A tryptophan on a helix marked one edge of the binding site on the target, a pyridoxamine 5'-phosphate oxidase N-terminal domain-containing protein. The site also took in a strand tyrosine and a basic arginine and lysine patch.

Target: MSQEELKQKVLNLLDEQKVGTLATVEQDKPHTRYMTFFHEGLTLYTPTSKETHKADEIEKNPNVHILIGYSGEGFGDTYAEIAGTATLTDDPKLIDRLWSEEMEKWFKGKDDPNLVILKIDPTAIRYMNEGNRTPAELSL

Starting 79-residue minibinder: SKRYAFGLPLRQALRIVSDTIDQLENMGDDDPQADDYIEFAQMLLGYYVKDPRSLTVEEMLAVLRAVRARLRADLRAQQ

Computed backbone of the complex, before any changes:
Amino acid sequence: MSQEELKQKVLNLLDEQKVGTLATVEQDKPHTRYMTFFHEGLTLYTPTSKETHKADEIEKNPNVHILIGYSGEGFGDTYAEIAGTATLTDDPKLIDRLWSEEMEKWFKGKDDPNLVILKIDPTAIRYMNEGNRTPAELSL
Amino acid sequence: SKRYAFGLPLRQALRIVSDTIDQLENMGDDDPQADDYIEFAQMLLGYYVKDPRSLTVEEMLAVLRAVRARLRADLRAQQ
């Protein structure tokens, strides 16, 4: 599989799968939770409240990992493992681009003082498909 | 085309709702991830209620259980 084909498969997966597991690190210990993800290219975004424990952890350690796409349908499932660095942002231009009916029900508006976006810049992406034993690594 | 709930195929949606219910039911008073579980539950509930942030945990669980029952019924109808 070419790198261009692999990138397109990853982008298609991110279009199809909006919920994944986000891992963060607190004092050398991992913590995981479900999050919803948006993307622009290979950059991921997830809205959250800055009052959550994860927001404080990310400011102390920006290293994150995402597992997304696993359906549990059996051998040959399609999923991605995404290592990256997360930053917290309340940039109004980014919030305007991501704003949706779902976010409107979660937050009091685009200027909700608790709203932040986790911007996740990938540092490594591995993609599993076709029943292969070895994941494909996307060159970044 | 597949039927979806909150951006997932129905079987995944059912798993996610079921896990969310379990997280809310089993979190202790001092669970360091309680705020993460509540936040994600509120996000799911935004598809079903007007103001999910106004709900108590007990009210969130009641709605999520109804959603789980509906998803189970929808999956059976696909078979």
């Amino acid at each position: 599989m070419s790198q261009e084909e692999l990138k397109q498969k990853v982008l298609n997966l991110l279009d199809e799968q909006k919920v994944g597991t986000l891992a963060t690190v607190e004092q050398d210990k991992p913590h995981t939770r479900y999050m919803t993800f948006f993307h622009e290219g290979l950059t991921l975004y997830t809205p959250t409240s800055k009052e959550t424990h994860k927001a404080d952890e990310i400011e102390k350690n920006p290293n994150v990992h995402i597992l997304i796409g696993y359906s549990g349908e059996g051998f040959g499932d399609t999923y991605a493992e995404i290592a990256g660095t997360a930053t917290l942002t309340d940039d109004p231009k980014l919030i305007d681009r991501l704003w949706s009916e779902e976010m409107e029900k979660w937050f009091k508006g685009k200027d909700d003082p608790n709203l932040v976006i986790l911007k996740i810049d990938p540092t490594a992406i591995r993609y599993m498909n076709e029943g292969n034993r070895t994941p494909a690594e996307l060159s970044l | 085309s597949k039927r979806y709930a909150f951006g997932l195929p129905l079987r995944q949606a059912l798993r996610i709702v079921s896990d969310t219910i379990d997280q809310l039911e089993n979190m202790g008073d001092d669970d360091p991830q309680a705020d993460d579980y509540i936040e994600f539950a509120q996000m799911l509930l935004g598809y079903y209620v007007k103001d999910p942030r106004s709900l108590t945990v007990e009210e969130m669980l009641a709605v999520l259980r109804a959603v789980r029952a509906r998803l189970r019924a929808d999956l059976r109808a696909q078979q």

All structures and binding outcomes were predicted, and none was measured. Each variant was made from the template, the best binder so far.

## Variant 1: E39D

Binder E39, in helix 2, contacted target T48, S49 and W106 and formed a salt bridge with K54. Shortening it left predicted binding essentially unchanged. Aspartate kept the T48 hydrogen bond and the salt bridge, which probably sufficed.

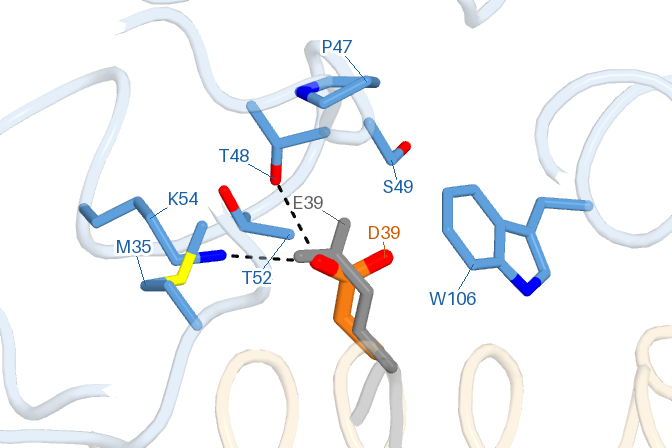
E39D, with the old side chain gray, the new one orange, and target residues including T48 and K54 blue. Dashes in these pictures mark polar contacts in a single prediction; only those that persist from model to model count as bonds in the text.

## Variant 2: Y4F and D36Y

Binder loop residue Y4 had no lasting contact, while D36, in helix 2, formed salt bridges with target R33 and K54. The pair was predicted to be neutral. F4 stayed free; Y36 hydrogen-bonded to target E26 and lay against R33, T52 and H53, perhaps offsetting the lost charge.

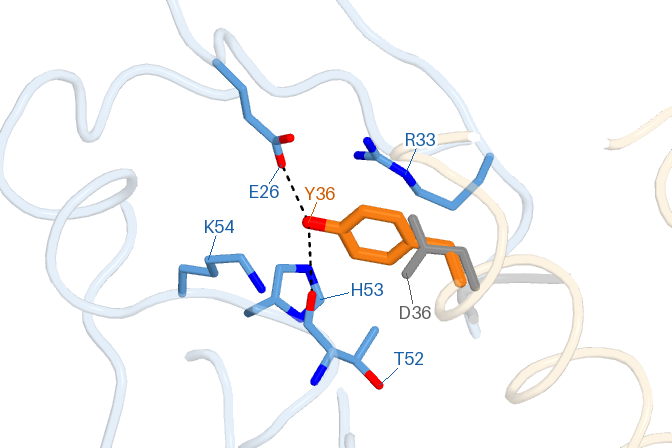
D36Y near target E26, R33 and K54.

## Variant 3: E39N and M43I

Binder E39 paired with target K54, and M43, a turn along, rested on target T36 and W106. This variant came out behind in the prediction. N39 touched only target T52, and I43 kept W106 but lost T36. Losing the carboxylate may have mattered, though neither mutation was isolated.

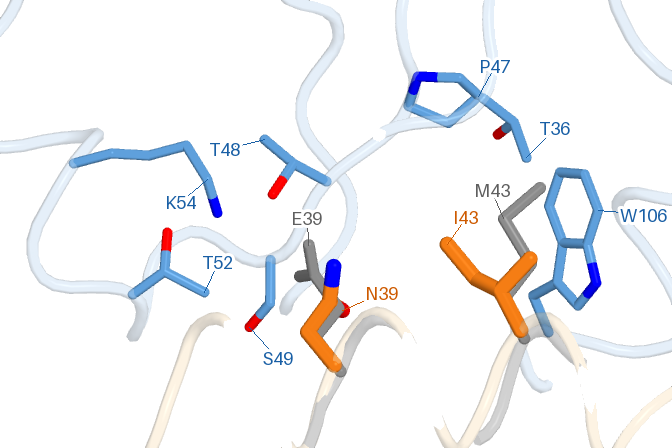
E39N and M43I near target T36, K54 and W106.

## Variant 4: D19V

In helix 1, binder D19 hydrogen-bonded to target Y34. Valine reduced predicted binding. It still touched Y34, but its side chain cannot hydrogen-bond, the likely cost.

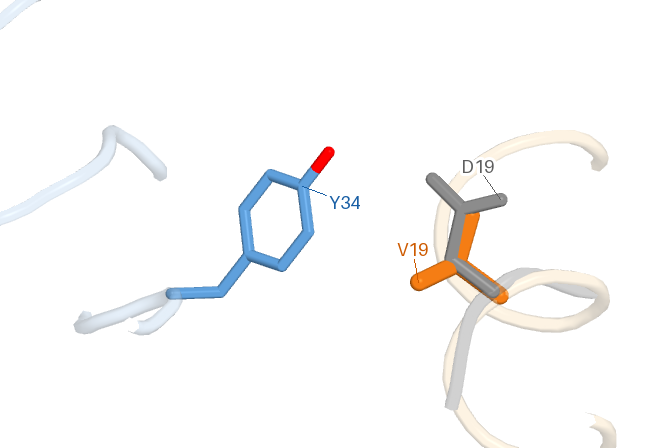
D19V beside target Y34.

## Variant 5: D36Q

This mutation removed the binder charge facing target R33 and K54. It was predicted to be deleterious. Glutamine hydrogen-bonded to target R33 and H53, apparently compensating for the salt bridges less well than tyrosine had.

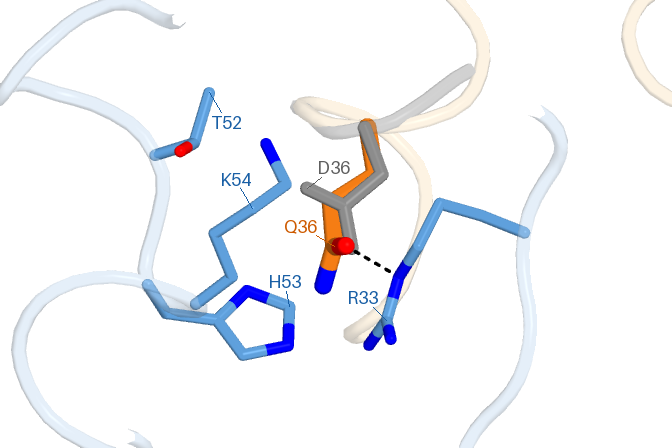
D36Q with target R33, H53 and K54.

## Variant 6: D19N and Q33Y

Binder D19 bonded to target Y34, while Q33, in helix 2, touched target H31 and hydrogen-bonded to the T32 backbone. A much weaker binder was expected from this pair. N19 only grazed Y34, and Y33 traded the backbone bond for contact with target H53. Either lost bond could have contributed.

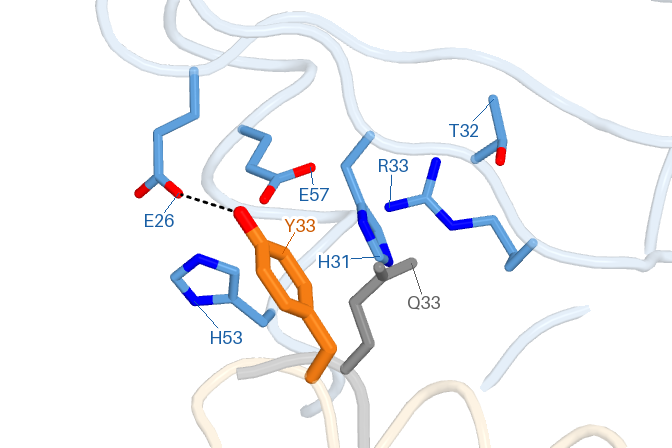
Q33Y near target H31, T32 and H53.

## Variant 7: Q23M and D36H

Binder Q23, in helix 1, brushed target Y34, and D36 faced the basic patch. Predicted binding fell sharply. M23 settled against Y34, while H36 made hydrogen bonds to target R33 and the K54 backbone. The missing salt bridges were a plausible cause, as with D36Q, although M23 may have contributed.

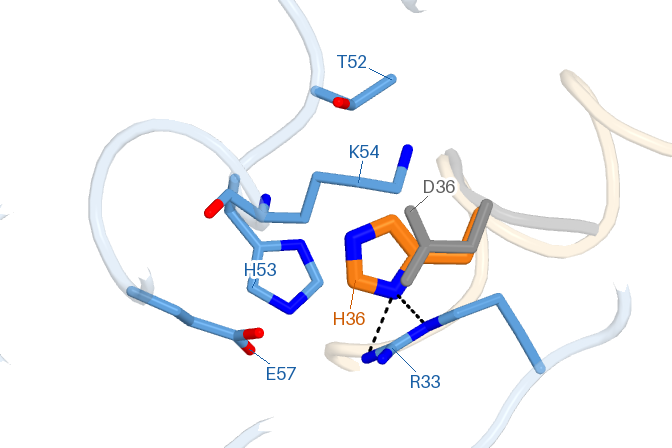
D36H beside target R33, H53 and K54.

## Variant 8: Q33K and F40L

Binder Q33 contacted target H31 and T32; F40, in helix 2, covered target V19, Y34 and M35. The variant came out far behind in the prediction. Of those partners, K33 kept only T32 and L40 only Y34. Reduced packing, or a positive charge near the basic patch, may have been responsible.

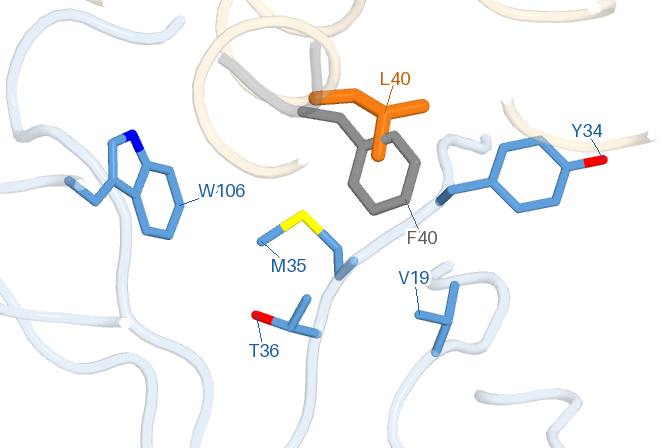
F40L over target V19, Y34 and M35.

## Variant 9: D35E

In helix 2, binder D35 lay against target T52 and H53, bonding to the latter's backbone. Lengthening it was predicted to be neutral. Glutamate preserved these contacts and added a hydrogen bond to the H53 side chain, apparently with little net gain.

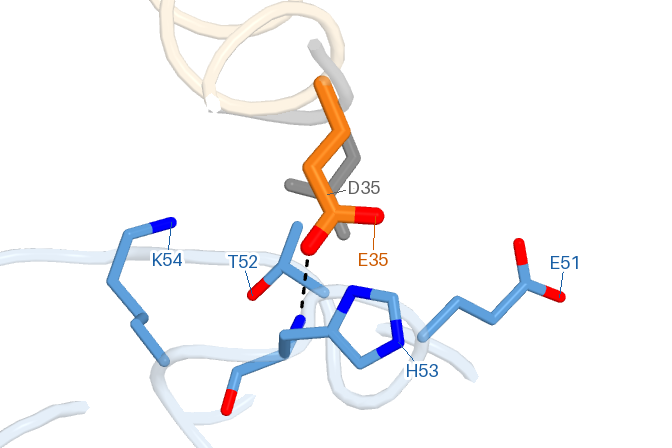
D35E with target T52 and H53.

## Variant 10: F40S

Serine replaced the binder ring that covered target V19, Y34 and M35. Predicted binding stayed about level. S40 hydrogen-bonded to the target Y34 backbone, and binder Q33 gained bonds to target H53 and E57. These polar contacts may have made up for the lost packing.

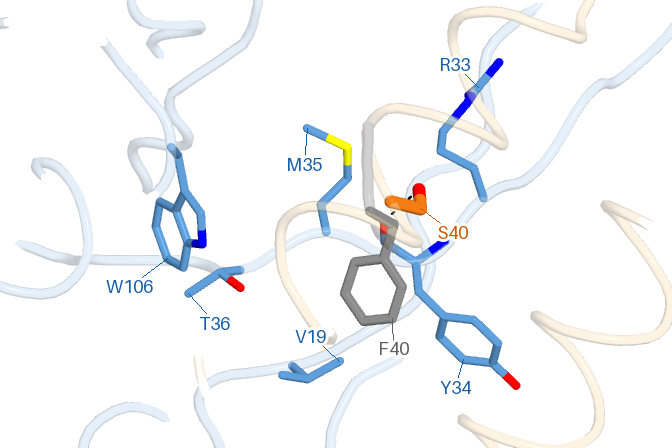
F40S near target V19, Y34 and M35.

## Variant 11: I16V and G46A

Binder I16, in helix 1, touched target Y34, and G46, in helix 2, bonded through its backbone to target K105. The result was expected to be a much stronger binder and became the template. V16 retained Y34, A46 leaned on K105, and binder F6 gained contact with target V19, T36 and W106. Alanine may have steadied the helix, or valine allowed a closer fit; their effects were not separated.

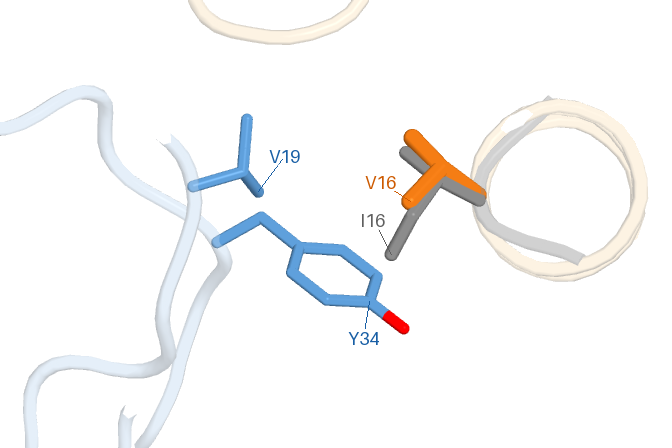
I16V beside target V19 and Y34.

## Variant 12: V16W and E39T

In the new template, V16 touched target Y34, while E39 bonded to target T48, S49 and K54. Predicted binding was greatly reduced. W16 reached target V19 as well as Y34, but T39 merely skimmed target T52. The lost polar network was a likely cause, possibly alongside tryptophan's bulk.

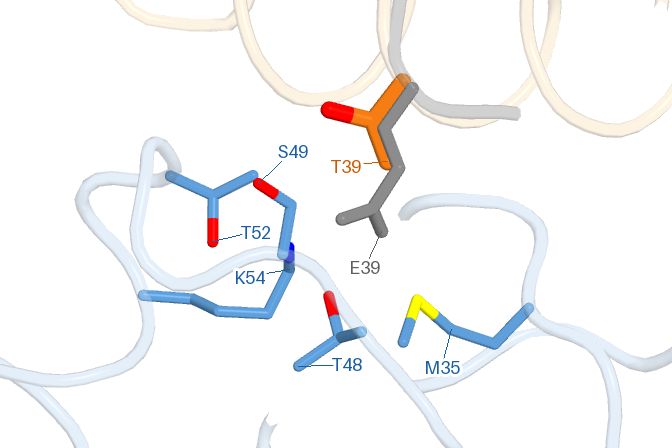
E39T near target T48, S49 and K54.

## Variant 13: R15M and Q33Y

Binder R15, in helix 1, scarcely reached target Y34, and Q33 held the target T32 backbone. Together the mutations were predicted to be deleterious. M15 found no stable partner. Y33 bonded to target E26 but again gave up T32, a possible reason for the decline.

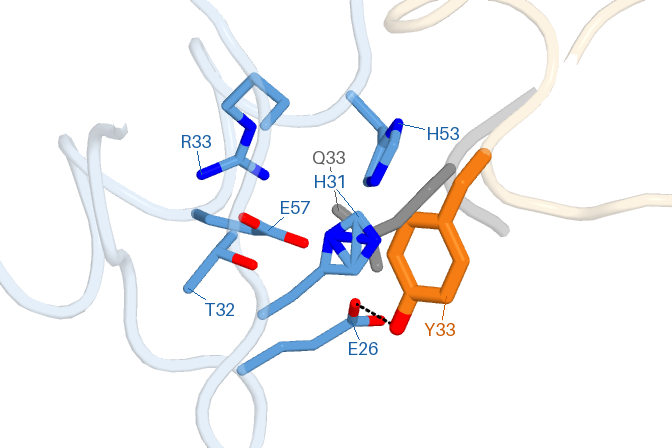
Q33Y with target E26, H31 and T32.

## Variant 14: Q42G

Binder Q42, in helix 2, had no persistent target contact. Glycine came out ahead in the prediction and was carried into the template. It hardly touched target W106, but binder I38 now rested on that ring and binder P32 on target H53. Removing the side chain perhaps let the helix settle differently, despite glycine's low helix propensity.

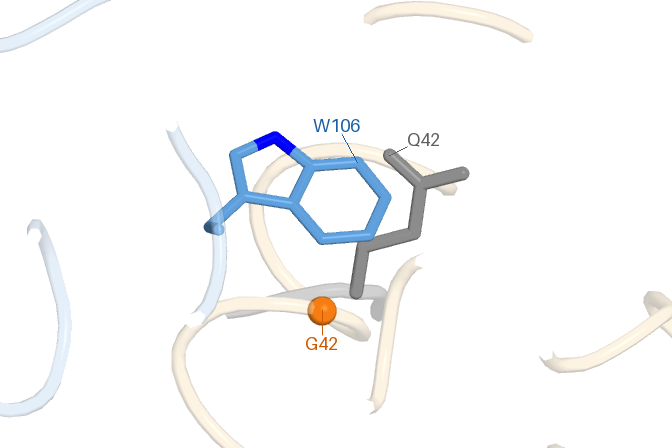
Q42G beside target W106.

## Variant 15: G7N and D35S

Binder loop residue G7 lacked a regular partner, while D35 contacted target T52 and the H53 backbone. Predicted binding was about the same. N7 remained free and S35 kept those contacts, suggesting that position 35 did not need a charge.

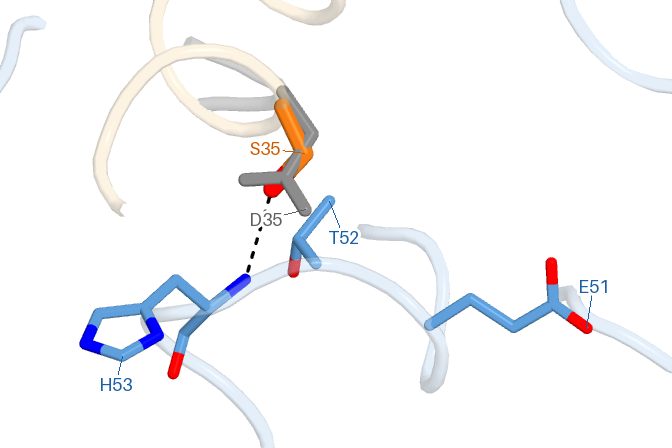
D35S near target T52 and H53.

## Variant 16: L8M and Q33Y

Binder loop residue L8 sat on target V19, and Q33 contacted target H31 and T32. The prediction placed this variant behind the template. M8 kept V19, while Y33 bonded to target E57 instead of T32, and binder F6 lost target V19 and T36. These losses may have outweighed the new bonds.

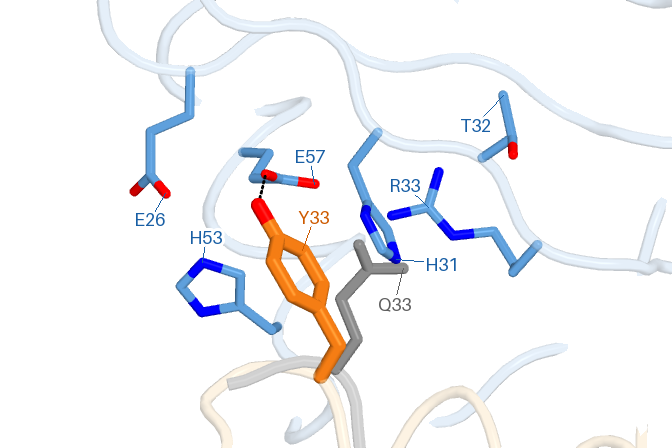
Q33Y with target T32, H53 and E57.

## The resulting design

Variant 14 was best overall, carrying I16V, G46A and Q42G, and was expected to be a much stronger binder than the start.

Final sequence: SKRYAFGLPLRQALRVVSDTIDQLENMGDDDPQADDYIEFAGMLLAYYVKDPRSLTVEEMLAVLRAVRARLRADLRAQQ

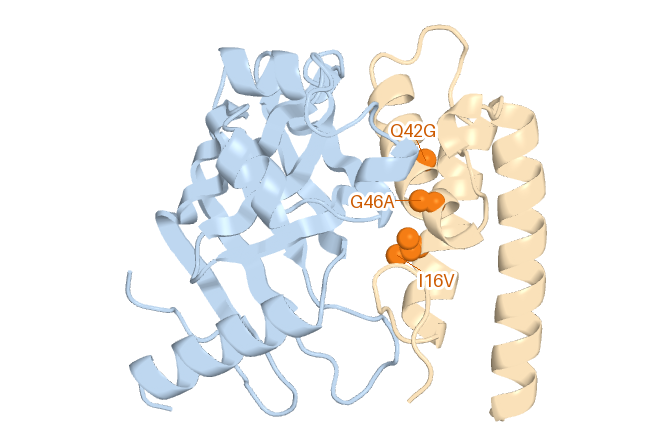
The final complex, with the target pale blue, the binder pale orange and the mutated side chains as orange spheres.

## What the target favored

The predictions favored an acidic face on binder helix 2 against target R33 and K54: glutamate or aspartate at 39, and aspartate at 36, where tyrosine was also tolerated. They favored binder D19 for hydrogen bonding to target Y34, and Q33 for the T32 backbone. Small side chains featured in the gains, with binder V16 and A46 together, and G42 near target W106, which binder I38 and M43 also contacted. Binder position 35 accepted glutamate or serine, and 40 accepted serine in place of phenylalanine.

The clearest mutations to avoid were D19V and D36Q, each predicted to weaken binding alone. Every replacement of binder Q33, uncharged residues at 39, and D19N, D36H, F40L and V16W also fell behind in the predictions, but only alongside other mutations, so their individual costs remained uncertain.